# A nanobody against the helix and strand of a bacterial peroxiredoxin

A lysine stood out at this site on a bacterial peroxiredoxin, a positive charge at the head of an otherwise hydrophobic strand. Nearby lay the target's N terminus and an alanine-rich helix flanked by aspartates. Every structure and binding effect described here was calculated, and none was measured.

Target sequence: MILGILVNSDKHLDDIVGLVKAAKDAGHGVKMFAMDDGTLLMEEICKQVGDGAEVAYCNHSAEPRGVKDVEGATSGSQYQNAVMVHDSDKVVVF

Starting nanobody: QVQLQESGGGLVQAGGSLRLSCAGSGRFSGVWMRAWFRQAPGKEREFVSSIFLDDGKTVYRDSVKGRFTIARDNAANAVYLQMNSLKPEDTAVYYCAALDLDDQRLYWGQGTQVTVSS

In silico complex, binder last:
Amino acid sequence: MILGILVNSDKHLDDIVGLVKAAKDAGHGVKMFAMDDGTLLMEEICKQVGDGAEVAYCNHSAEPRGVKDVEGATSGSQYQNAVMVHDSDKVVVF
Amino acid sequence: QVQLQESGGGLVQAGGSLRLSCAGSGRFSGVWMRAWFRQAPGKEREFVSSIFLDDGKTVYRDSVKGRFTIARDNAANAVYLQMNSLKPEDTAVYYCAALDLDDQRLYWGQGTQVTVSS
Repeated sequence: MILGILVNSDKHLDDIVGLVKAAKDAGHGVKMFAMDDGTLLMEEICKQVGDGAEVAYCNHSAEPRGVKDVEGATSGSQYQNAVMVHDSDKVVVF
Repeated sequence: QVQLQESGGGLVQAGGSLRLSCAGSGRFSGVWMRAWFRQAPGKEREFVSSIFLDDGKTVYRDSVKGRFTIARDNAANAVYLQMNSLKPEDTAVYYCAALDLDDQRLYWGQGTQVTVSS
């Protein structure tokens, strides 16, 4: 199964990281898109999950929040969100 | 809506055992994963274990692997966490969680305290 994760808020870092690691260890794929305050978590998420998820974020949300050049993530737009939703079997929102 | 209630917490000496229970109520038809997290004082909540309801696969954080066992009872709509060889660092509030893919959210119980004394 491919699980999509939409990250809209900065309140759920440990829950998201725990979910990604559990899904990977159970043999599931994970795709993630962050927007709004969720972009504030991108550096720490990528650091903790590594290659456990395919990660993208909304540059329009990230720029005003001082988030840029996140190693391991693709800077993009709502187009990447649409691709994630299309490629995922199910999506959950944080 | 998914509702969860933990029980079975308490005070136990190091090296001891404890079994937590998580009763589920409400509609569980969309629940894909049941899990345990814990939060020690002054620390962030951390993943402990999960069971995936579609295939029965189990996952453990490394520090509890071999000591903790997650199990489910579908008839009782419950999950359990058997905790053996407990250490003071296992002291935390333990939360059960359920990931509902139809509702697209992670549901939480209220937590149960586990205290491991040396």

Numbering runs sequentially along each chain rather than by an antibody scheme. Each design was compared with its parent, the best design up to that point.

## CDR3 and the C-terminal strand

The first design changed Q to N at position 104 and was predicted to bind far more weakly. Binder Q104 had rested on target V91, hydrogen-bonded to its backbone and paired backbone to backbone with V93. The shorter amide may have lacked the reach, but no reliable binding mode emerged to show this.

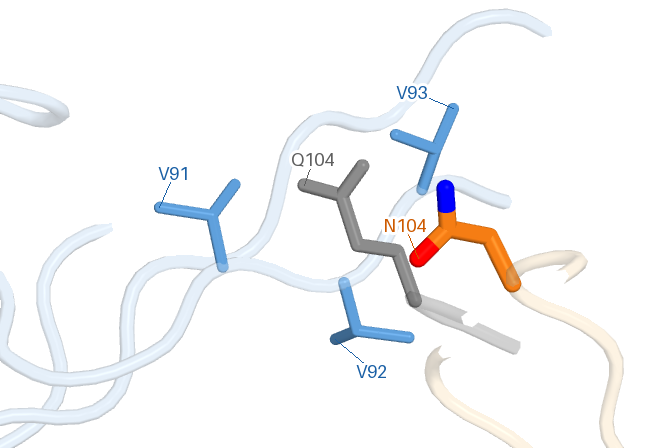
Q to N at position 104 beside target V91, V92 and V93, with the old side chain gray, the new one orange and target residues blue. The close-ups each come from a single predicted structure, whose polar contacts are dashed; the text counts only contacts that most of the models share.

A large predicted loss followed R to I at position 105. The arginine had only grazed target V92, and the mutant could not be placed with confidence, so the contacts left the loss unexplained.

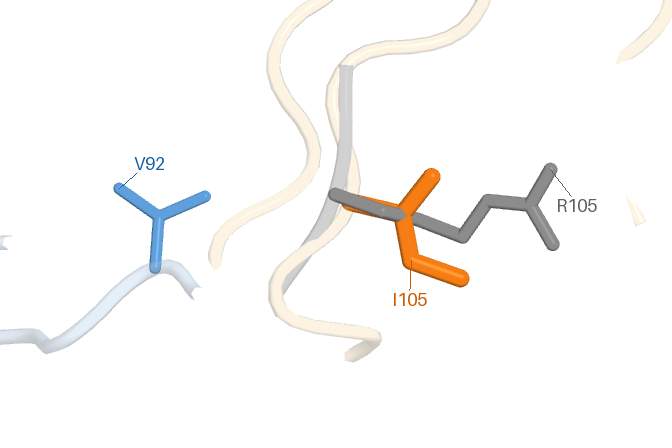
R to I at position 105 near target V92.

The next design combined V to P at position 59, L to P at positions 99 and 101, and Q to N at position 104. It was predicted to bind far more tightly and became the parent. The two leucines had covered target L19, V92, M1 and K90, whereas their replacements made no lasting contact. Binder P59 kept target A22 and A26 but left D25, and N104 kept the V91 contact and the pairing with V93.

The nanobody also shifted. Its W32 left target H28 and gained K90, its F52 gained M1 and A23, and its K57 lost a hydrogen bond to the A26 backbone. Proline restricts the backbone and may have favored this arrangement, although the design could not apportion credit among four mutations.

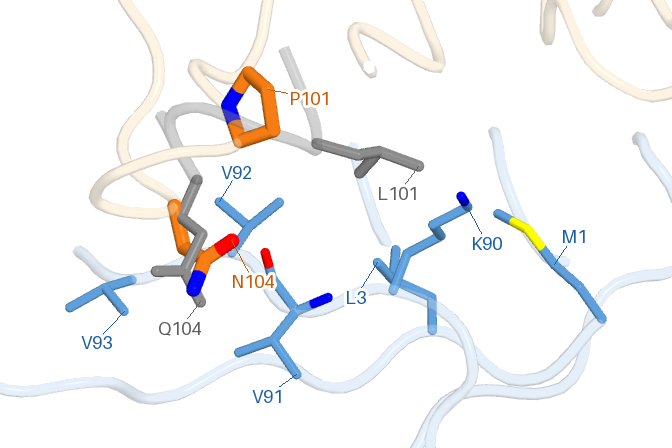
Q to N at position 104 and L to P at position 101, with target M1, L3 and K90 to V93.

## CDR2 and the end of the helix

With K to L at position 57, the nanobody was predicted to bind much more weakly. Both side chains lay against target A26, so the contacts offered no explanation.

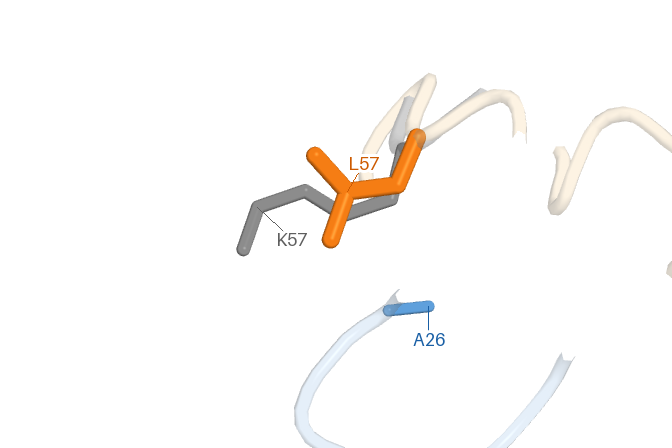
K to L at position 57 beside target A26.

Changing D to Y at position 54 gave a predicted loss. The aspartate had formed a salt bridge with target K90, while tyrosine leaned on M1. The new nonpolar contact apparently did not repay the lost charge pair.

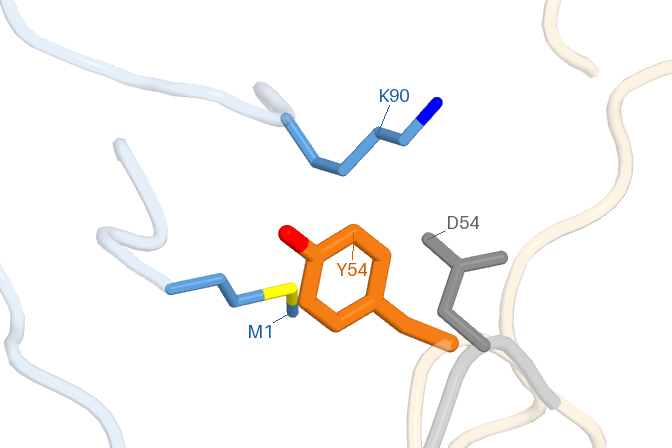
D to Y at position 54 with target M1 and K90.

Next door, D to A at position 55 brought a large predicted loss. Alanine could not keep the hydrogen bond to target H28 and hardly reached it. The bridge from binder D54 to target K90 also vanished, suggesting that D55 helped position its neighbor.

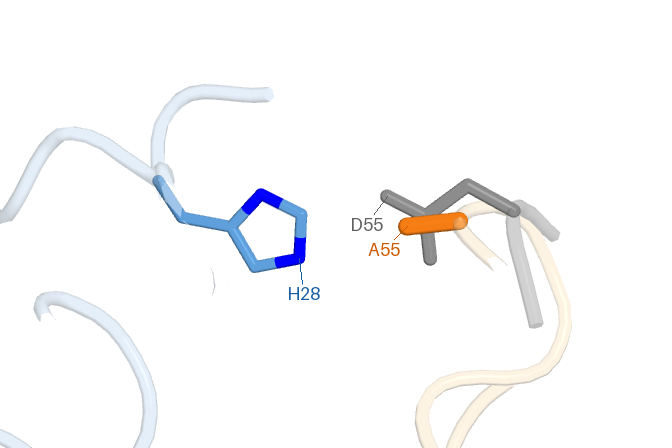
D to A at position 55 beside target H28.

The mutation F to L at position 52 was predicted to weaken binding greatly. The ring had spanned target M1, A22, A23, A26 and H28, but leucine reached only M1 and H28. Binder R45 gained contacts with target H12 and D15, while binder M33 and W108 lost L19 and D15, respectively. A broad ring probably suited the shallow surface left by the small alanines.

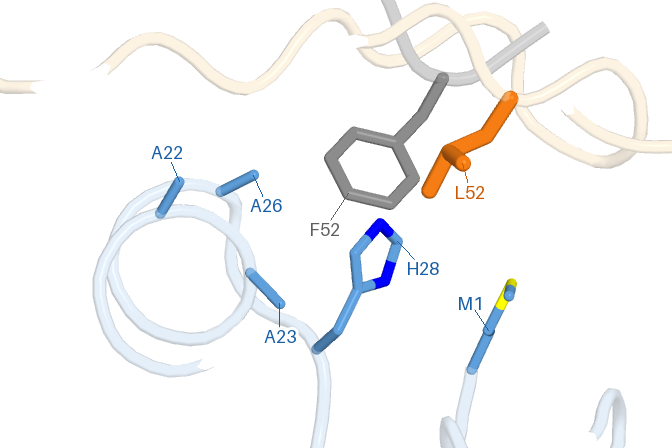
F to L at position 52 with target M1, A22, A23, A26 and H28.

Another design joined F to L at position 52 with S to T at position 50, N to S at position 104 and L to Y at position 106. The predicted loss was large, and no dependable complex formed. In the parent, S50 had brushed target A22, N104 had paired with V93, and L106 had covered V92 and F94. The leucine at 52 was already costly alone, but the others' shares were unknown.

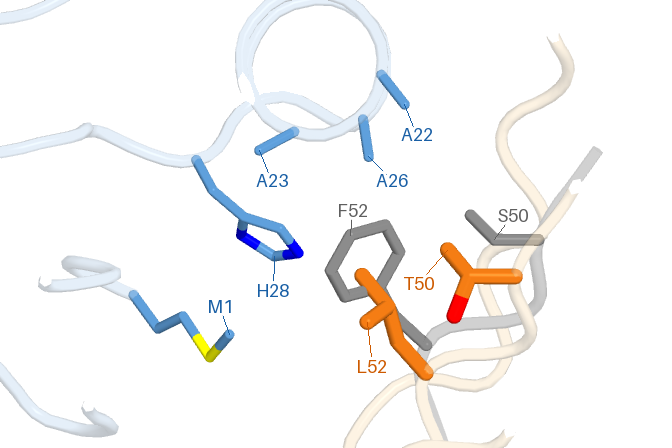
F to L at position 52 and S to T at position 50, with target M1, A22, A23, A26 and H28.

## The N terminus and its surroundings

The design with W to M at position 32 was predicted to bind far more weakly. The tryptophan had lain across target M1, L3 and K90, and without it the model found no convincing placement. A flexible chain was probably a poor substitute for the wide, rigid indole.

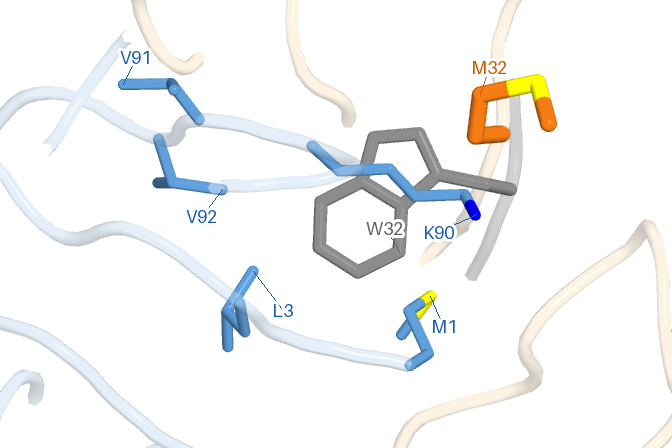
W to M at position 32 with target M1, L3, K90, V91 and V92.

Together, W to V at position 32, P to W at position 59, N to Y at position 104 and R to H at position 105 caused a large predicted loss. The design removed the indole, added bulk beside the target's helix and strand, and replaced an arginine that now rested on target V93. Its position on the target was uncertain, and no single cause could be assigned.

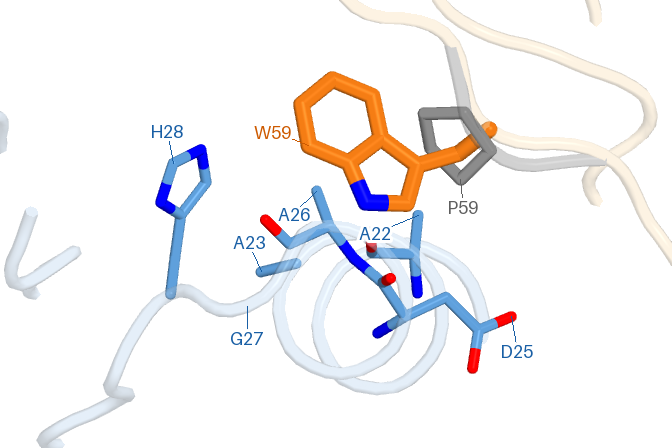
P to W at position 59, laid onto the parent's pose, with target A22, A23 and D25 to H28.

Much weaker binding was also predicted for D to L at position 54, D to Q at position 55, P to F at position 59 and L to I at position 106. No trustworthy pose resulted. Removing both acidic partners of target K90 and H28 plausibly contributed, though the other two mutations were not separated from them.

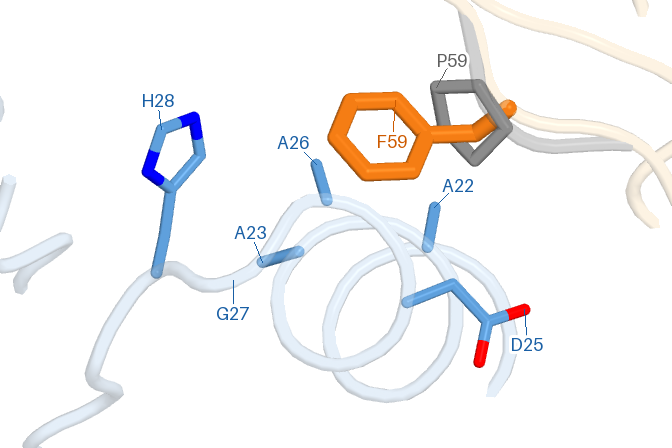
P to F at position 59, laid onto the parent's pose, with target A22, A23 and D25 to H28.

A further design carried W to L at position 32, D to S at position 55, K to D at position 57 and N to I at position 104. It too gave a large predicted loss and an unresolved binding mode. The parent's residues had engaged the target's N terminus, H28, A26 and strand, so several supports may have failed at once.

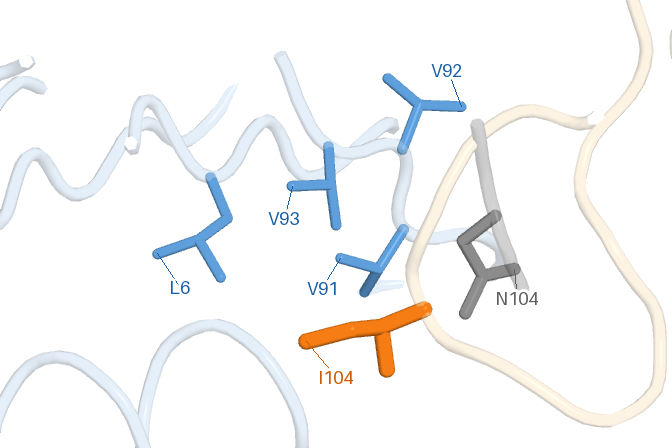
N to I at position 104 with target L6, V91, V92 and V93.

## The alanine face of the helix

After F to S at position 52, predicted binding fell sharply and the complex was poorly defined. A small polar side chain presumably could not cover the nonpolar surface from target M1 to A26.

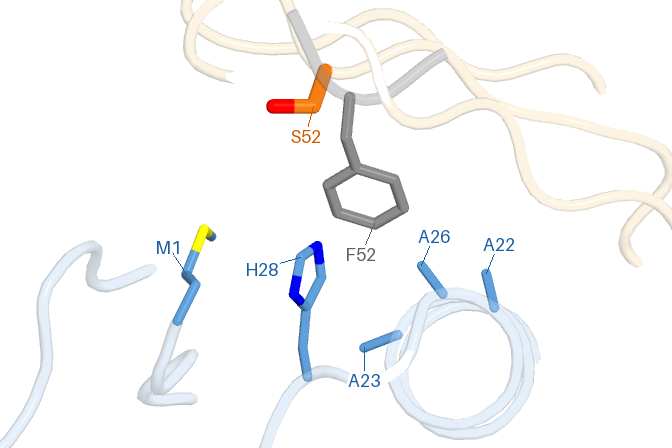
F to S at position 52 with target M1, A22, A23, A26 and H28.

Reverting P to V at position 59 produced a large predicted loss. Valine regained target D25 and binder K57 recovered its bond to the A26 backbone, but binder D55 lost its bond to H28 and binder F37 left D15. This isolated the proline as important in the parent, perhaps through the way it seated CDR2.

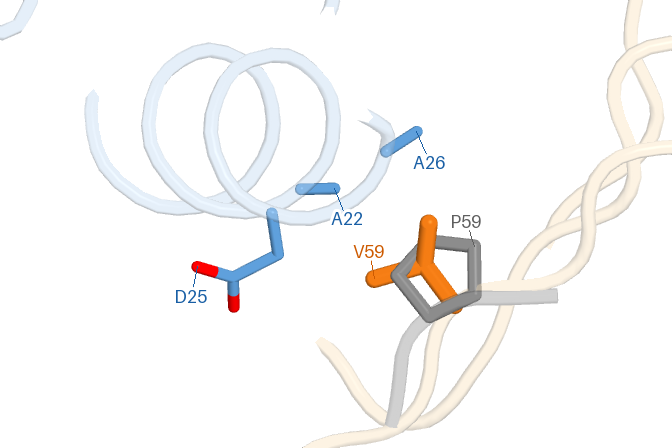
P to V at position 59 with target A22, D25 and A26.

Combining R to M at position 34, K to I at position 57, P to V at position 59 and N to Q at position 104 was predicted to weaken binding greatly. Position 34 stayed clear of the target and the other three kept their contacts. However, binder F52 lost target A23, and the bond from binder D55 to H28 again disappeared, as it had with the valine alone.

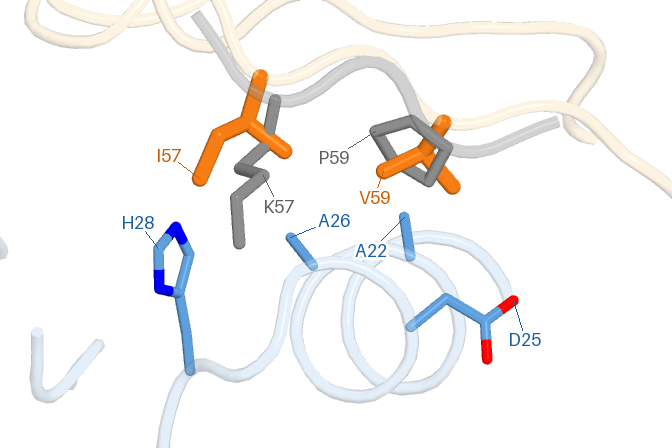
P to V at position 59 and K to I at position 57, with target A22, D25, A26 and H28.

## Between the strand and the N terminus

For W to Y at position 32, the predicted loss was large. No confident arrangement replaced the indole's hold on target M1, L3 and K90, suggesting that aromatic character alone was insufficient.

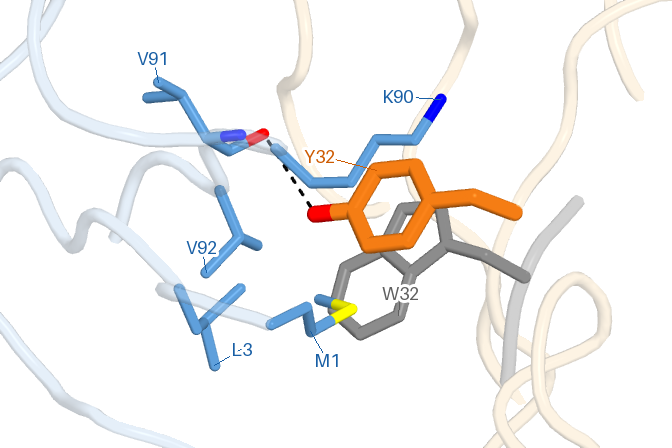
W to Y at position 32 with target M1, L3, K90, V91 and V92.

The design with N to M at position 104 was predicted to bind more tightly and became the parent. Methionine kept the V91 contact and the backbone pairing with target V93, and added packing against V93. Its unbranched, nonpolar chain probably suited the two valines better than an amide did.

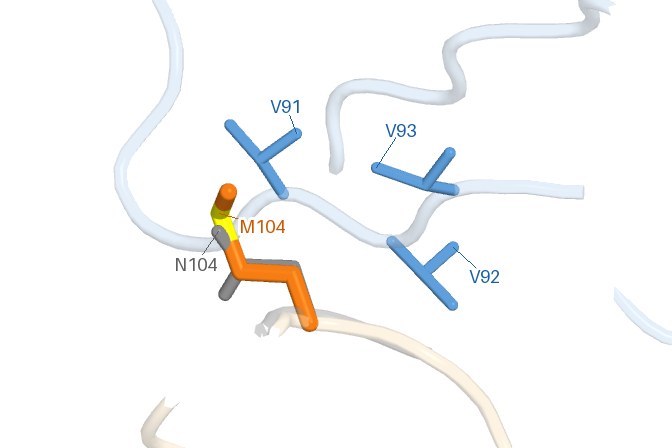
N to M at position 104 with target V91, V92 and V93.

On this parent, W to F at position 32 was predicted to bind far more weakly. Phenylalanine kept target M1, L3 and K90 and added V92, but binder F52 lost A22 and binder D54 lost its bridge to K90. The larger indole may have helped hold those neighbors in place.

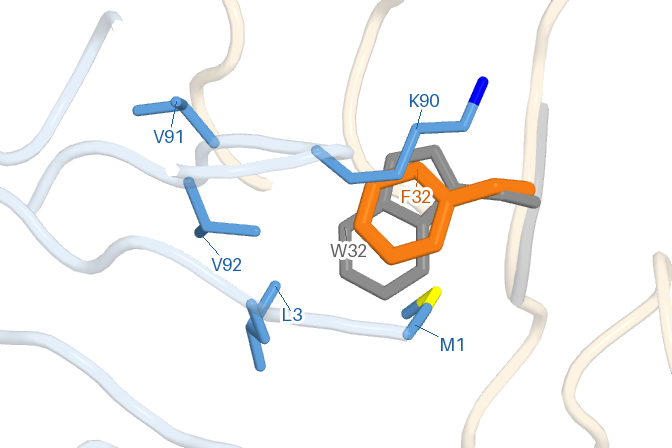
W to F at position 32 with target M1, L3, K90, V91 and V92.

A predicted loss came from S to T at position 50, F to W at position 52, K to N at position 57 and L to I at position 106. Binder T50 and I106 kept their predecessors' contacts, W52 traded target A22 for L19, and N57 hydrogen-bonded to the A26 backbone. Binder M33 lost target L19, R105 lost V93, and the K90 salt bridge broke. The bigger ring may have displaced its neighbors, but its effect was not isolated.

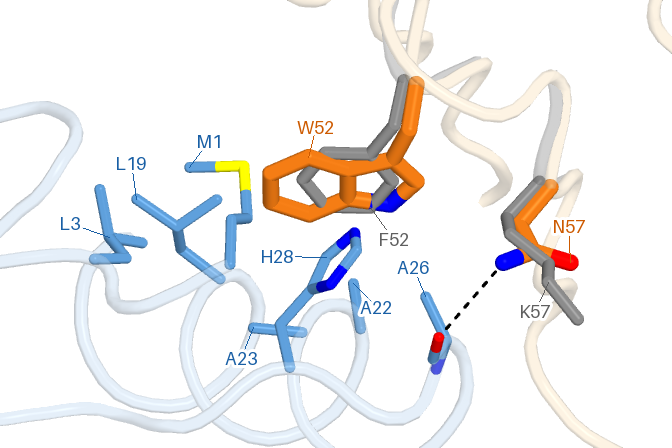
F to W at position 52 and K to N at position 57, with target M1, L3, L19, A22, A23, A26 and H28.

## The whole interface

The best design carried prolines at positions 59, 99 and 101 and methionine at position 104. Its modelled interface was confident, and it was predicted to bind far more tightly than the starting nanobody.

Final nanobody: QVQLQESGGGLVQAGGSLRLSCAGSGRFSGVWMRAWFRQAPGKEREFVSSIFLDDGKTPYRDSVKGRFTIARDNAANAVYLQMNSLKPEDTAVYYCAAPDPDDMRLYWGQGTQVTVSS

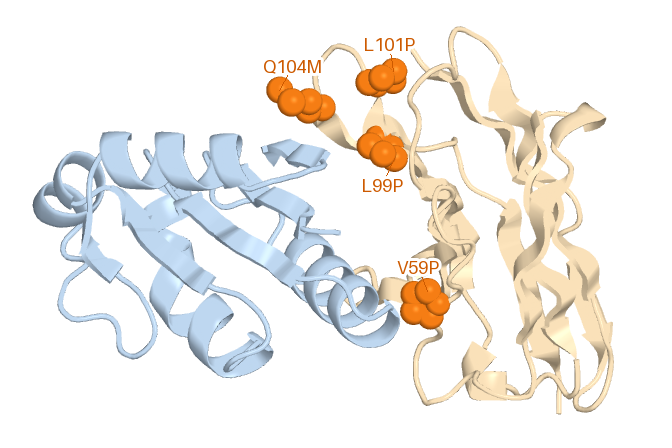
The final complex, with the target pale blue, the binder pale orange and side chains that differ from the start as orange spheres.

The predictions favored two aromatic anchors on the binder: W32 across target M1, L3 and K90, and F52 over the helix alanines. Beside them, they favored aspartates at 54 and 55 to meet target K90 and H28, lysine at 57, and proline at 59. Along the target strand, the preferred binder paired its backbone with V93 and offered a flexible nonpolar side chain at 104. Binder L106 covered target V92 and F94, and the salt bridge from binder R45 to target D15 remained, though neither position was tested alone.

The predictions argued against shrinking either anchor, removing either aspartate, or placing aliphatic side chains at 57 or isoleucine at 105. New contacts were no advantage in the designs that also broke the polar links to target K90 or H28.